Client: The site I want to bind includes a phenylalanine almost at the very end of the target, a conserved domain protein from Ruminococcus. My binder is an antibody Fv.

The target sequence: MYKIIRAVCCYFPNRKECFKTAIEKILAESENYYIKACYERAELYSKADGRCITTVGDHYGDPSDALIDKNERFCVTVGCGYIVYLLRPPFEPYTYGNETARWYEGGRSADHTHYIEKVRQLSDDTIELTDENGNIDIIEIFA

The starting design: VH: EVQLQQSGTVLARPGTSVKMSCKASGYTFAEYAIHWVKQRPGQGLEWIGSIRPLLGITNYKQKFKGKAKLTAVTSASTAYMEVNSLTNEDSAVYYCTRAYGGVIPDYWGQGTLVTVSA VL: DIQMTQTTSSLSASLGDRVTIGCRASQDILIVLNWYQQKPDGAVRLLIYYASRLHSGVPSRFSGSGSGTHFSLTISNLEQEDIGTYFCHQSLKSPHTFGSGTKLEIK

Predicted complex (target, then binder):
């Protein structure tokens, strides 16, 4: 039941524009970048000029957490599953269902639908995902 | 039921190439990485590399970069490994295995025996 | 590269025995340690993942423990079908690496 409800939520996205008056939450920060939540979307910003570079995720509900690789090779956003976005120009906007050499995703299918609350980096090559029930998955990063 | 069916035994001459296959069934192929592992006769297991089938992104152990080439055809649920410039050191059993997120190889193929001899 | 060391290369035991196979990592690998059994015919299967989690379909007489750099696999109530070679494996960091294996024989 719980897993089915989460899968249905991921399947019917609610999309909104992010406006300056909206409440914005910083999910992660690195030397050169930071990630803000804007409703369902996660947006990557440059610290040099404060400008939005691109959308790096869409979680069909508020993103729960994010990280930026310590060497800035990629970032990860979580909520309805996880999205790994590679931090290499050109920065194309994330779009669901169109995995490219710029990003890939998981935890959004019938076999692995998870509402992920937390993400942290374990090594250069691996991250840890924690769902609402405290269950963990450890994922290899291909960057 | 998860199954990985590998192609049959190969007898090859030095300097040639071999391409072996790993056909998956019983799960959604694109959701799992495929890893390849080498085992020389009477020896242990050595990781070669991995491929994420949907994106075609690969990760190789350094000694196998340029030596092994990993590919996948998602529509056929099949991963491939090509080993080039064969020498006696390449005589081994080669396994494929799947791993969710690339961290836990949980189901293994039966292995492909490659024998290189003049 | 992270080296995985299994000091015992072979081990002989009797049916019903309790055996423990050790594995040591050259660096901290947290709990990202898997145990595999290779049967004499070459078939390989996962036994334990995340150091201590029993894989689906594996008998409960198999158990794993440890974290960081020291790990062990325990087989209680040894059965004839447990003949084979046991490998530890880390996948925290690339390249992924296996221990050299511990061959288990039944007296």
């Amino acid at each position: 039941m719980y897993k089915i409800i989460r899968a249905v939520c991921c399947y019917f996205p609610n999309r909104k524009e992010c406006f300056k008056t909206a409440i914005e939450k910083i999910l992660a920060e690195s030397e050169n970048y930071y990630i803000k939540a804007c409703y369902e979307r996660a947006e990557l910003y440059s610290k040099a000029d404060g400008r939005c570079i691109t959308t790096v995720g869409d979680h069909y509900g508020d993103p729960s957490d994010a990280l930026i690789d310590k060497n800035e090779r990629f970032c990860v956003t979580v909520g309805c599953g996880y999205i790994v976005y590679l931090l290499r120009p050109p920065f194309e906007p994330y779009t669901y269902g169109n995995e490219t050499a710029r990003w890939y995703e998981g935890g959004r299918s019938a076999d692995h639908t998870h509402y992920i609350e937390k993400v942290r980096q374990l090594s250069d090559d691996t991250i840890e995902l924690t769902d609402e029930n405290g269950n963990i998955d450890i994922i290899e990063i291909f960057a | 039921e998860v199954q990985l069916q590998q192609s049959g035994t190969v007898l090859a001459r030095p300097g040639t190439s071999v391409k072996m296959s790993c056909k998956a069934s019983g799960y959604t192929f694109a959701e799992y990485a495929i890893h390849w592992v080498k085992q020389r006769p009477g020896q242990g297991l050595e990781w070669i590399g991995s491929i994420r089938p949907l994106l075609g992104i690969t990760n190789y152990k350094q000694k196998f970069k340029g030596k092994a080439k990993l590919t996948a055809v998602t529509s056929a649920s099949t991963a491939y490994m090509e080993v080039n410039s064969l020498t006696n050191e390449d005589s081994a059993v080669y396994y494929c295995t799947r791993a969710y997120g690339g961290v836990i190889p949980d189901y293994w193929g039966q292995g492909t025996l490659v024998t290189v001899s003049a | 590269d992270i080296q995985m060391t299994q000091t015992t290369s072979s081990l002989s035991a009797s049916l019903g025995d309790r055996v423990t196979i050790g594995c040591r990592a050259s660096q901290d690998i947290l709990i990202v340690l898997n145990w595999y059994q290779q049967k004499p015919d070459g078939a390989v299967r996962l036994l334990i993942y995340y150091a201590s989690r029993l894989h689906s379909g594996v008998p409960s007489r198999f158990s794993g423990s440890g974290s960081g750099t020291h790990f062990s696999l325990t087989i209680s109530n040894l059965e004839q079908e447990d003949i084979g070679t046991y490998f530890c494996h880390q996948s925290l960091k690339s390249p992924h690496t296996f221990g050299s294996g511990t061959k288990l024989e039944i007296k």

Consultant: That residue is Phe142, in a loop. I mark antibody residues HC for heavy chain or LC for light chain, numbered sequentially along each; unmarked residues belong to the target. All structures and binding effects here are computed predictions, and none is an experimental measurement.

Client: What does LC valine 32 to arginine do in CDR-L1?

Consultant: It ranks far worse than the starting design. The valine rests against Ile138, whereas the mutant cannot be placed reliably on the target. A long, charged side chain probably suits that nonpolar contact poorly.

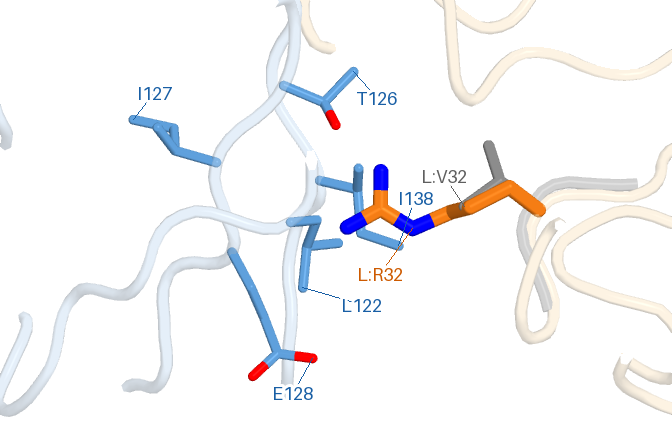
LC valine 32 to arginine, overlaid on the earlier pose near Leu122 and Ile138, with the old side chain gray, the new one orange and target residues blue. Each close-up shows one of several predicted models, with close polar atoms joined by dashes; some don't hold up in repeat predictions, and the text doesn't count them.

Client: And LC leucine 92 to lysine, in CDR-L3?

Consultant: That is a large predicted loss. The leucine lies against Leu122 and Ser123, and its backbone hydrogen-bonds to Ser123. No dependable binding arrangement emerges with lysine. It could in principle keep the backbone bond, so the likelier problem is losing leucine's branched, nonpolar shape.

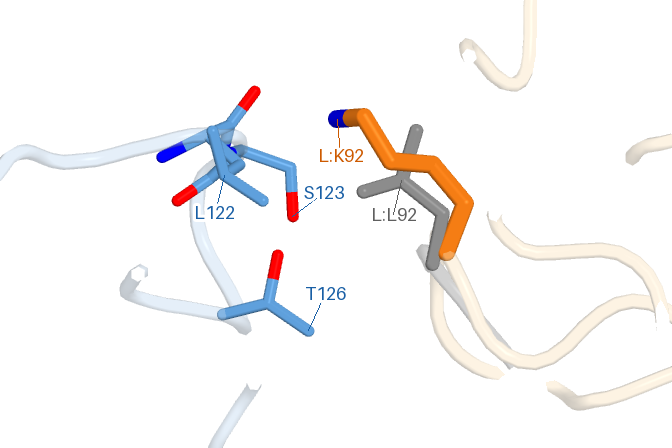
LC leucine 92 to lysine, overlaid on the earlier pose beside Leu122, Ser123 and Thr126.

Client: How does HC serine 50 to glutamate fare in CDR-H2?

Consultant: Predicted affinity is much lower. The small serine sits against Phe142, and with glutamate the model cannot settle on a complex. I suspect there is little room beside that ring, particularly for a charge that needs water around it.

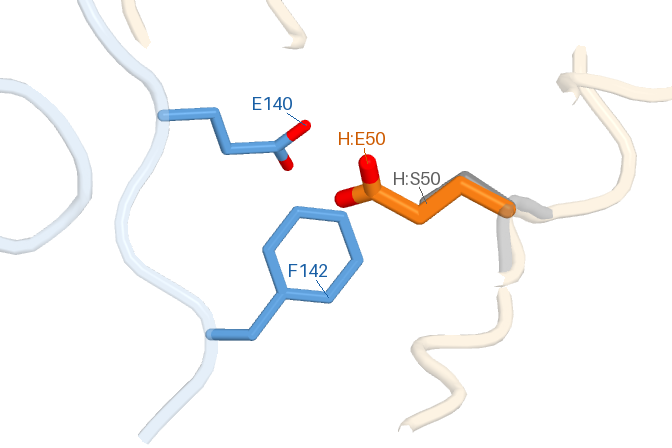
HC serine 50 to glutamate, overlaid on the earlier pose near Glu140 and Phe142.

Client: What about HC tyrosine 100 to phenylalanine, in CDR-H3?

Consultant: It is predicted to be strongly deleterious. The tyrosine leans on His112, while the mutant's placement is uncertain. Only a hydroxyl is removed, which suggests that group matters, but the starting contacts do not explain why.

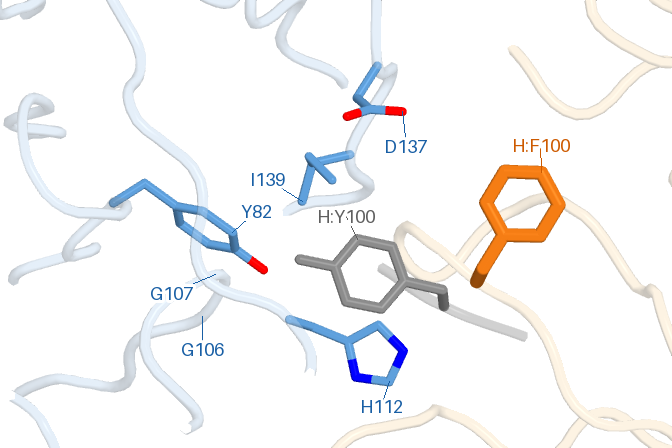
HC tyrosine 100 to phenylalanine, with Gly107, His112 and Asp137 nearby.

Client: What happens with HC arginine 52 to serine, in CDR-H2?

Consultant: The mutant ranks far worse. Arginine lies against both Tyr104 and Phe142, and its flat, positive tip is chemically well suited to aromatic rings. Serine is presumably too short to span them, though there is no trustworthy complex to confirm that.

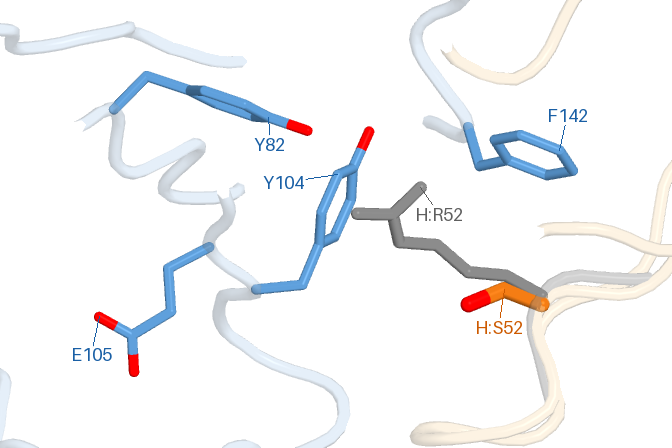
HC arginine 52 to serine, overlaid on the earlier pose beside Tyr104 and Phe142.

Client: And HC serine 50 to valine?

Consultant: Predicted affinity is lower, though the drop is smaller than with glutamate. Serine's contact with Phe142 again gives way to an uncertain arrangement. Since a charged and a nonpolar replacement both lose, this position may need something small.

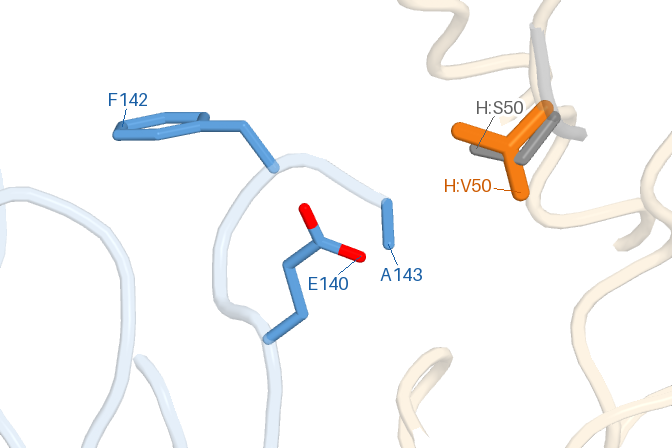
HC serine 50 to valine, near Glu140, Phe142 and Ala143.

Client: How about LC leucine 92 to phenylalanine?

Consultant: It brings a large predicted loss, so the starting design remains the best design so far. The model offers no reliable counterpart to leucine's contacts with Leu122 and Ser123. Taken with lysine, this suggests that size and shape matter here, and being nonpolar is not enough.

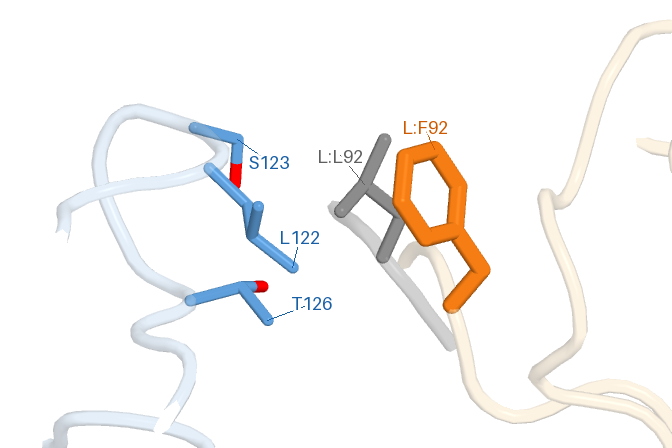
LC leucine 92 to phenylalanine, beside Leu122, Ser123 and Thr126.

Client: What does LC leucine 30 to tyrosine do in CDR-L1?

Consultant: Predicted affinity is much higher, and this becomes the best design so far. Leucine contacts only Leu122. Tyrosine keeps that contact, rests against Glu128 too, and hydrogen-bonds to Arg120 and Glu128. Its hydroxyl can both donate and accept, so a ring with that tip plausibly suits this mix of nonpolar and charged strand residues.

Elsewhere, LC Ile31 meets Ile138 and LC Tyr50 gains contact with Ile136 and Asp137, while HC Asn59 loses contact with Phe142.

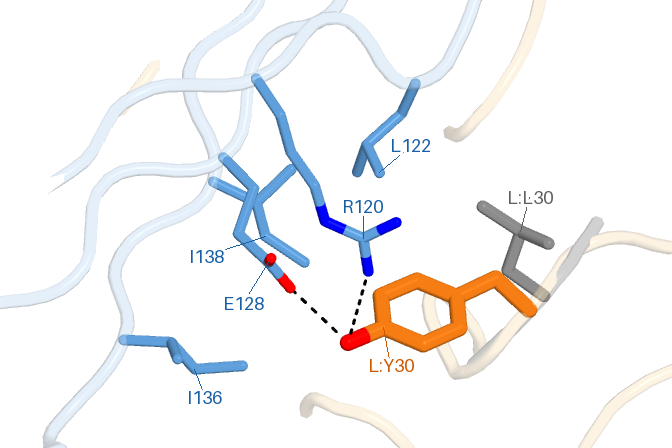
LC leucine 30 to tyrosine, among Arg120, Leu122 and Glu128.

Client: From that design, what about LC tyrosine 30 to methionine?

Consultant: It ranks worse, so tyrosine stays. Methionine only grazes Leu122 and Glu128, and the hydrogen bonds to Arg120 and Glu128 disappear, supporting the idea that the polar tip matters. The antibody also shifts: Asp137 trades a hydrogen bond with HC Tyr100 for one with LC Tyr50, so the cause may not be purely local.

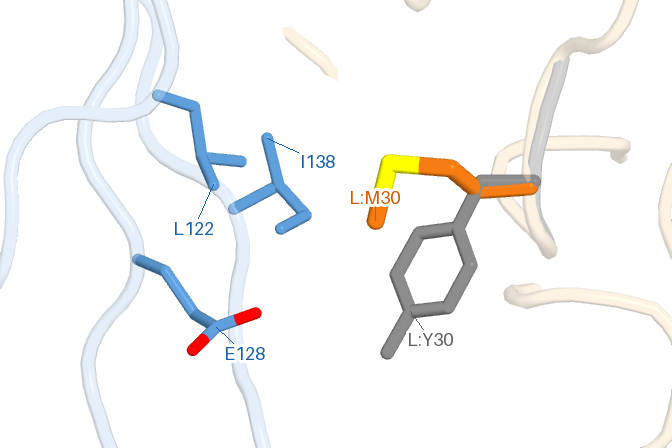
LC tyrosine 30 to methionine near Leu122, Glu128 and Ile138, with the previous binder overlaid on the new pose.

Client: And LC serine 91 to threonine, in CDR-L3?

Consultant: The substitution is predicted to be neutral and is not kept. Serine just brushes Thr126 and Glu140; threonine brushes only Thr126. Contacts of HC Val103 with Ile139 and LC Tyr50 with Ile136 drop away at no evident cost. Neither side chain seems to contribute much here.

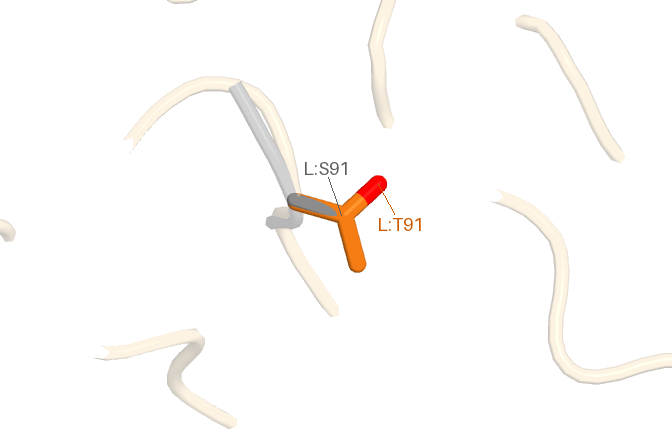
LC serine 91 to threonine, with no target residue close enough to be drawn.

Client: How does HC alanine 33 to isoleucine fare in CDR-H1?

Consultant: It is a predicted gain and is carried forward. Alanine scarcely reaches Ala143, whereas isoleucine settles against Phe142, probably filling spare space with nonpolar surface.

Other changes may contribute. HC Arg52 gains a salt bridge with Glu99, and HC Glu31 hydrogen-bonds to Ser109 while approaching the like-charged Asp111. Meanwhile HC Leu55 leaves Tyr104, and HC Tyr100 leaves Asp137.

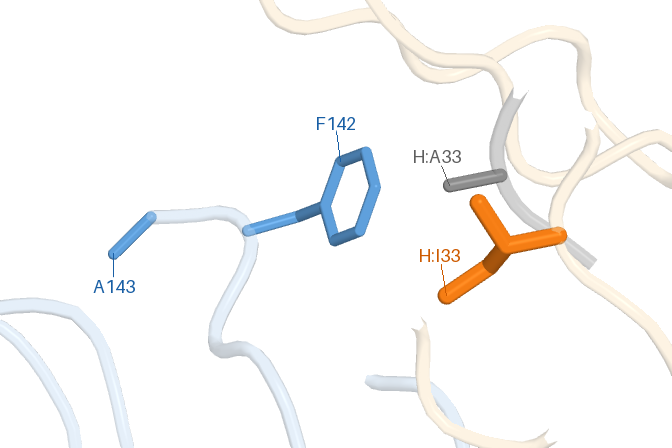
HC alanine 33 to isoleucine, beside Phe142 and Ala143.

Client: What happens with HC arginine 52 to phenylalanine?

Consultant: It ranks far worse than the best design so far. Arginine now pairs with Glu99 as well as touching Tyr104 and Phe142, and the mutant yields no convincing complex. With serine also losing, I infer that the site favors arginine's combination of reach and positive charge.

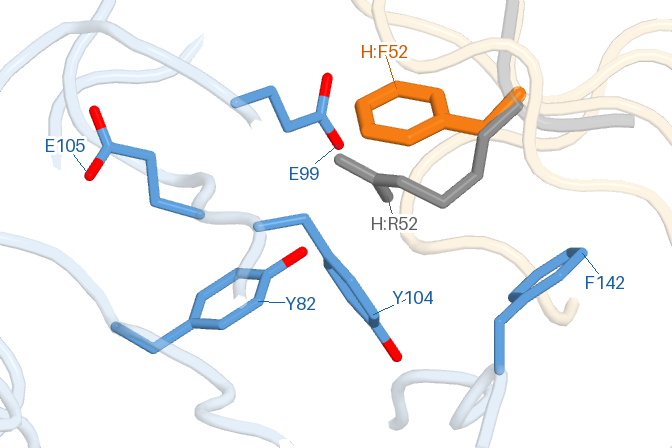
HC arginine 52 to phenylalanine, overlaid on the earlier pose near Glu99, Tyr104 and Phe142.

Client: What about LC isoleucine 31 to tryptophan, in CDR-L1?

Consultant: Predicted affinity is much lower. In the best design so far, isoleucine only skims Ile136 and Ile138. Tryptophan makes fuller contact with Ile138, but the antibody moves. HC Ile33 and HC Asn59 come off Phe142, and HC Arg52 exchanges its Glu99 salt bridge for hydrogen bonds to Tyr104 and the Glu140 backbone. The bulky ring seems to buy local contact at the heavy chain's expense.

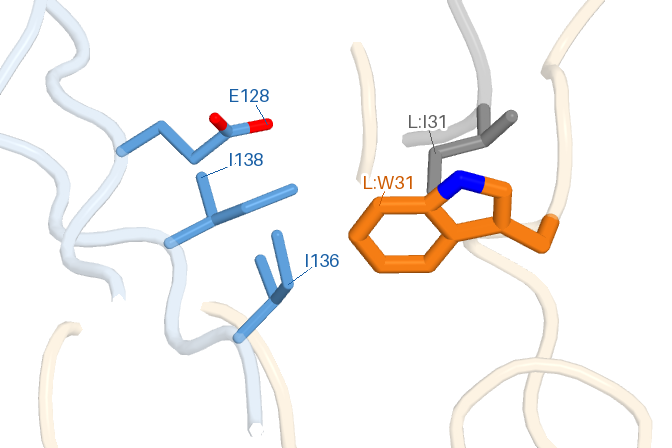
LC isoleucine 31 to tryptophan, near Glu128, Ile136 and Ile138.

Client: And LC serine 94 to arginine, in CDR-L3?

Consultant: That is predicted to be beneficial, and it is kept. Serine offers only a backbone hydrogen bond to Asp125. Arginine retains it, lies along Asp125 and Glu140, forms salt bridges with both, and hydrogen-bonds to the Ile141 backbone. A long, positive side chain appears well matched to this acidic pair. LC Tyr50 also picks up contact with Asp137.

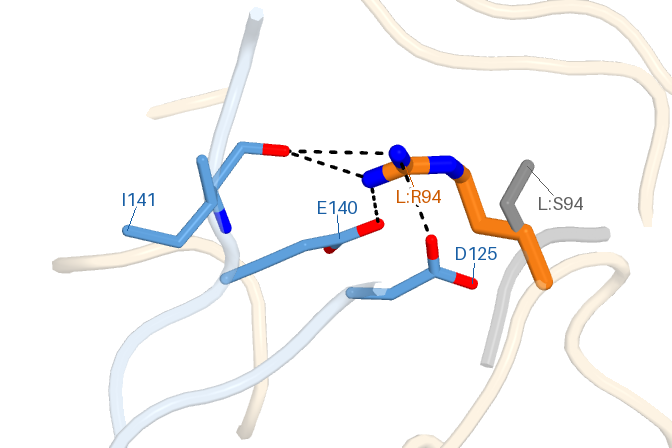
LC serine 94 to arginine, with Asp125, Glu140 and Ile141.

Client: What does HC glycine 101 to alanine do in CDR-H3?

Consultant: It ranks about the same, so glycine stays. Both make a backbone-to-backbone hydrogen bond with Glu140, and alanine adds contact with Ile139. HC Tyr100 regains Asp137 and LC Ile31 regains Ile138, while HC Glu31 loses its hydrogen bonds to Ser109 and His112 and moves away from Asp111. These changes may simply cancel.

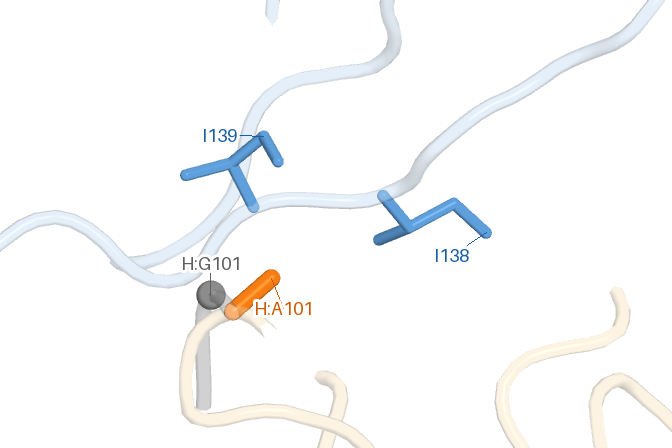
HC glycine 101 to alanine, beside Ile138 and Ile139.

Client: Which design is best overall?

Consultant: The one combining LC leucine 30 to tyrosine, HC alanine 33 to isoleucine and LC serine 94 to arginine. It ranks far better than the start, and its interface is predicted with confidence.

Its sequence: VH: EVQLQQSGTVLARPGTSVKMSCKASGYTFAEYIIHWVKQRPGQGLEWIGSIRPLLGITNYKQKFKGKAKLTAVTSASTAYMEVNSLTNEDSAVYYCTRAYGGVIPDYWGQGTLVTVSA VL: DIQMTQTTSSLSASLGDRVTIGCRASQDIYIVLNWYQQKPDGAVRLLIYYASRLHSGVPSRFSGSGSGTHFSLTISNLEQEDIGTYFCHQSLKRPHTFGSGTKLEIK

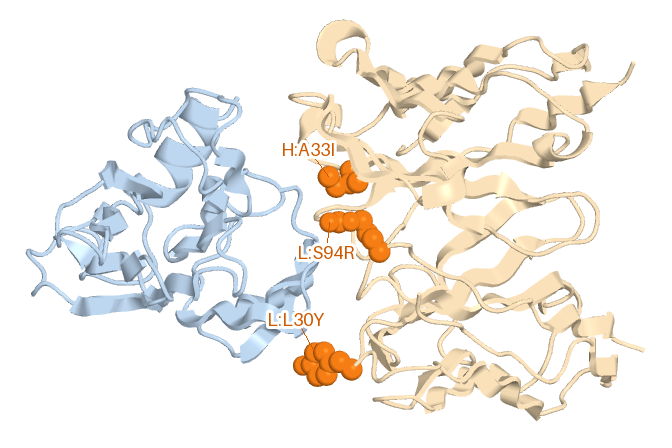
The whole final complex, with the target pale blue, the binder pale orange and side chains that differ from the start as orange spheres.

Client: So what does this target want from a binder?

Consultant: Around Phe142, the predictions favor a nonpolar isoleucine at HC 33, a small serine at HC 50, and an arginine at HC 52 that also reaches Tyr104. They favor a hydrogen-bonding ring at LC 30 for Arg120, Leu122 and Glu128, and a long, positive side chain at LC 94 for Asp125 and Glu140.

They also favor keeping LC Val32 against Ile138, LC Leu92 against Leu122 and HC Tyr100 against His112, while either glycine or alanine at HC 101 supplies the backbone bond to Glu140. They argue against adding charge or bulk at LC 32, LC 92 and HC 50, placing tryptophan at LC 31, or giving up the tyrosine hydroxyls at LC 30 and HC 100.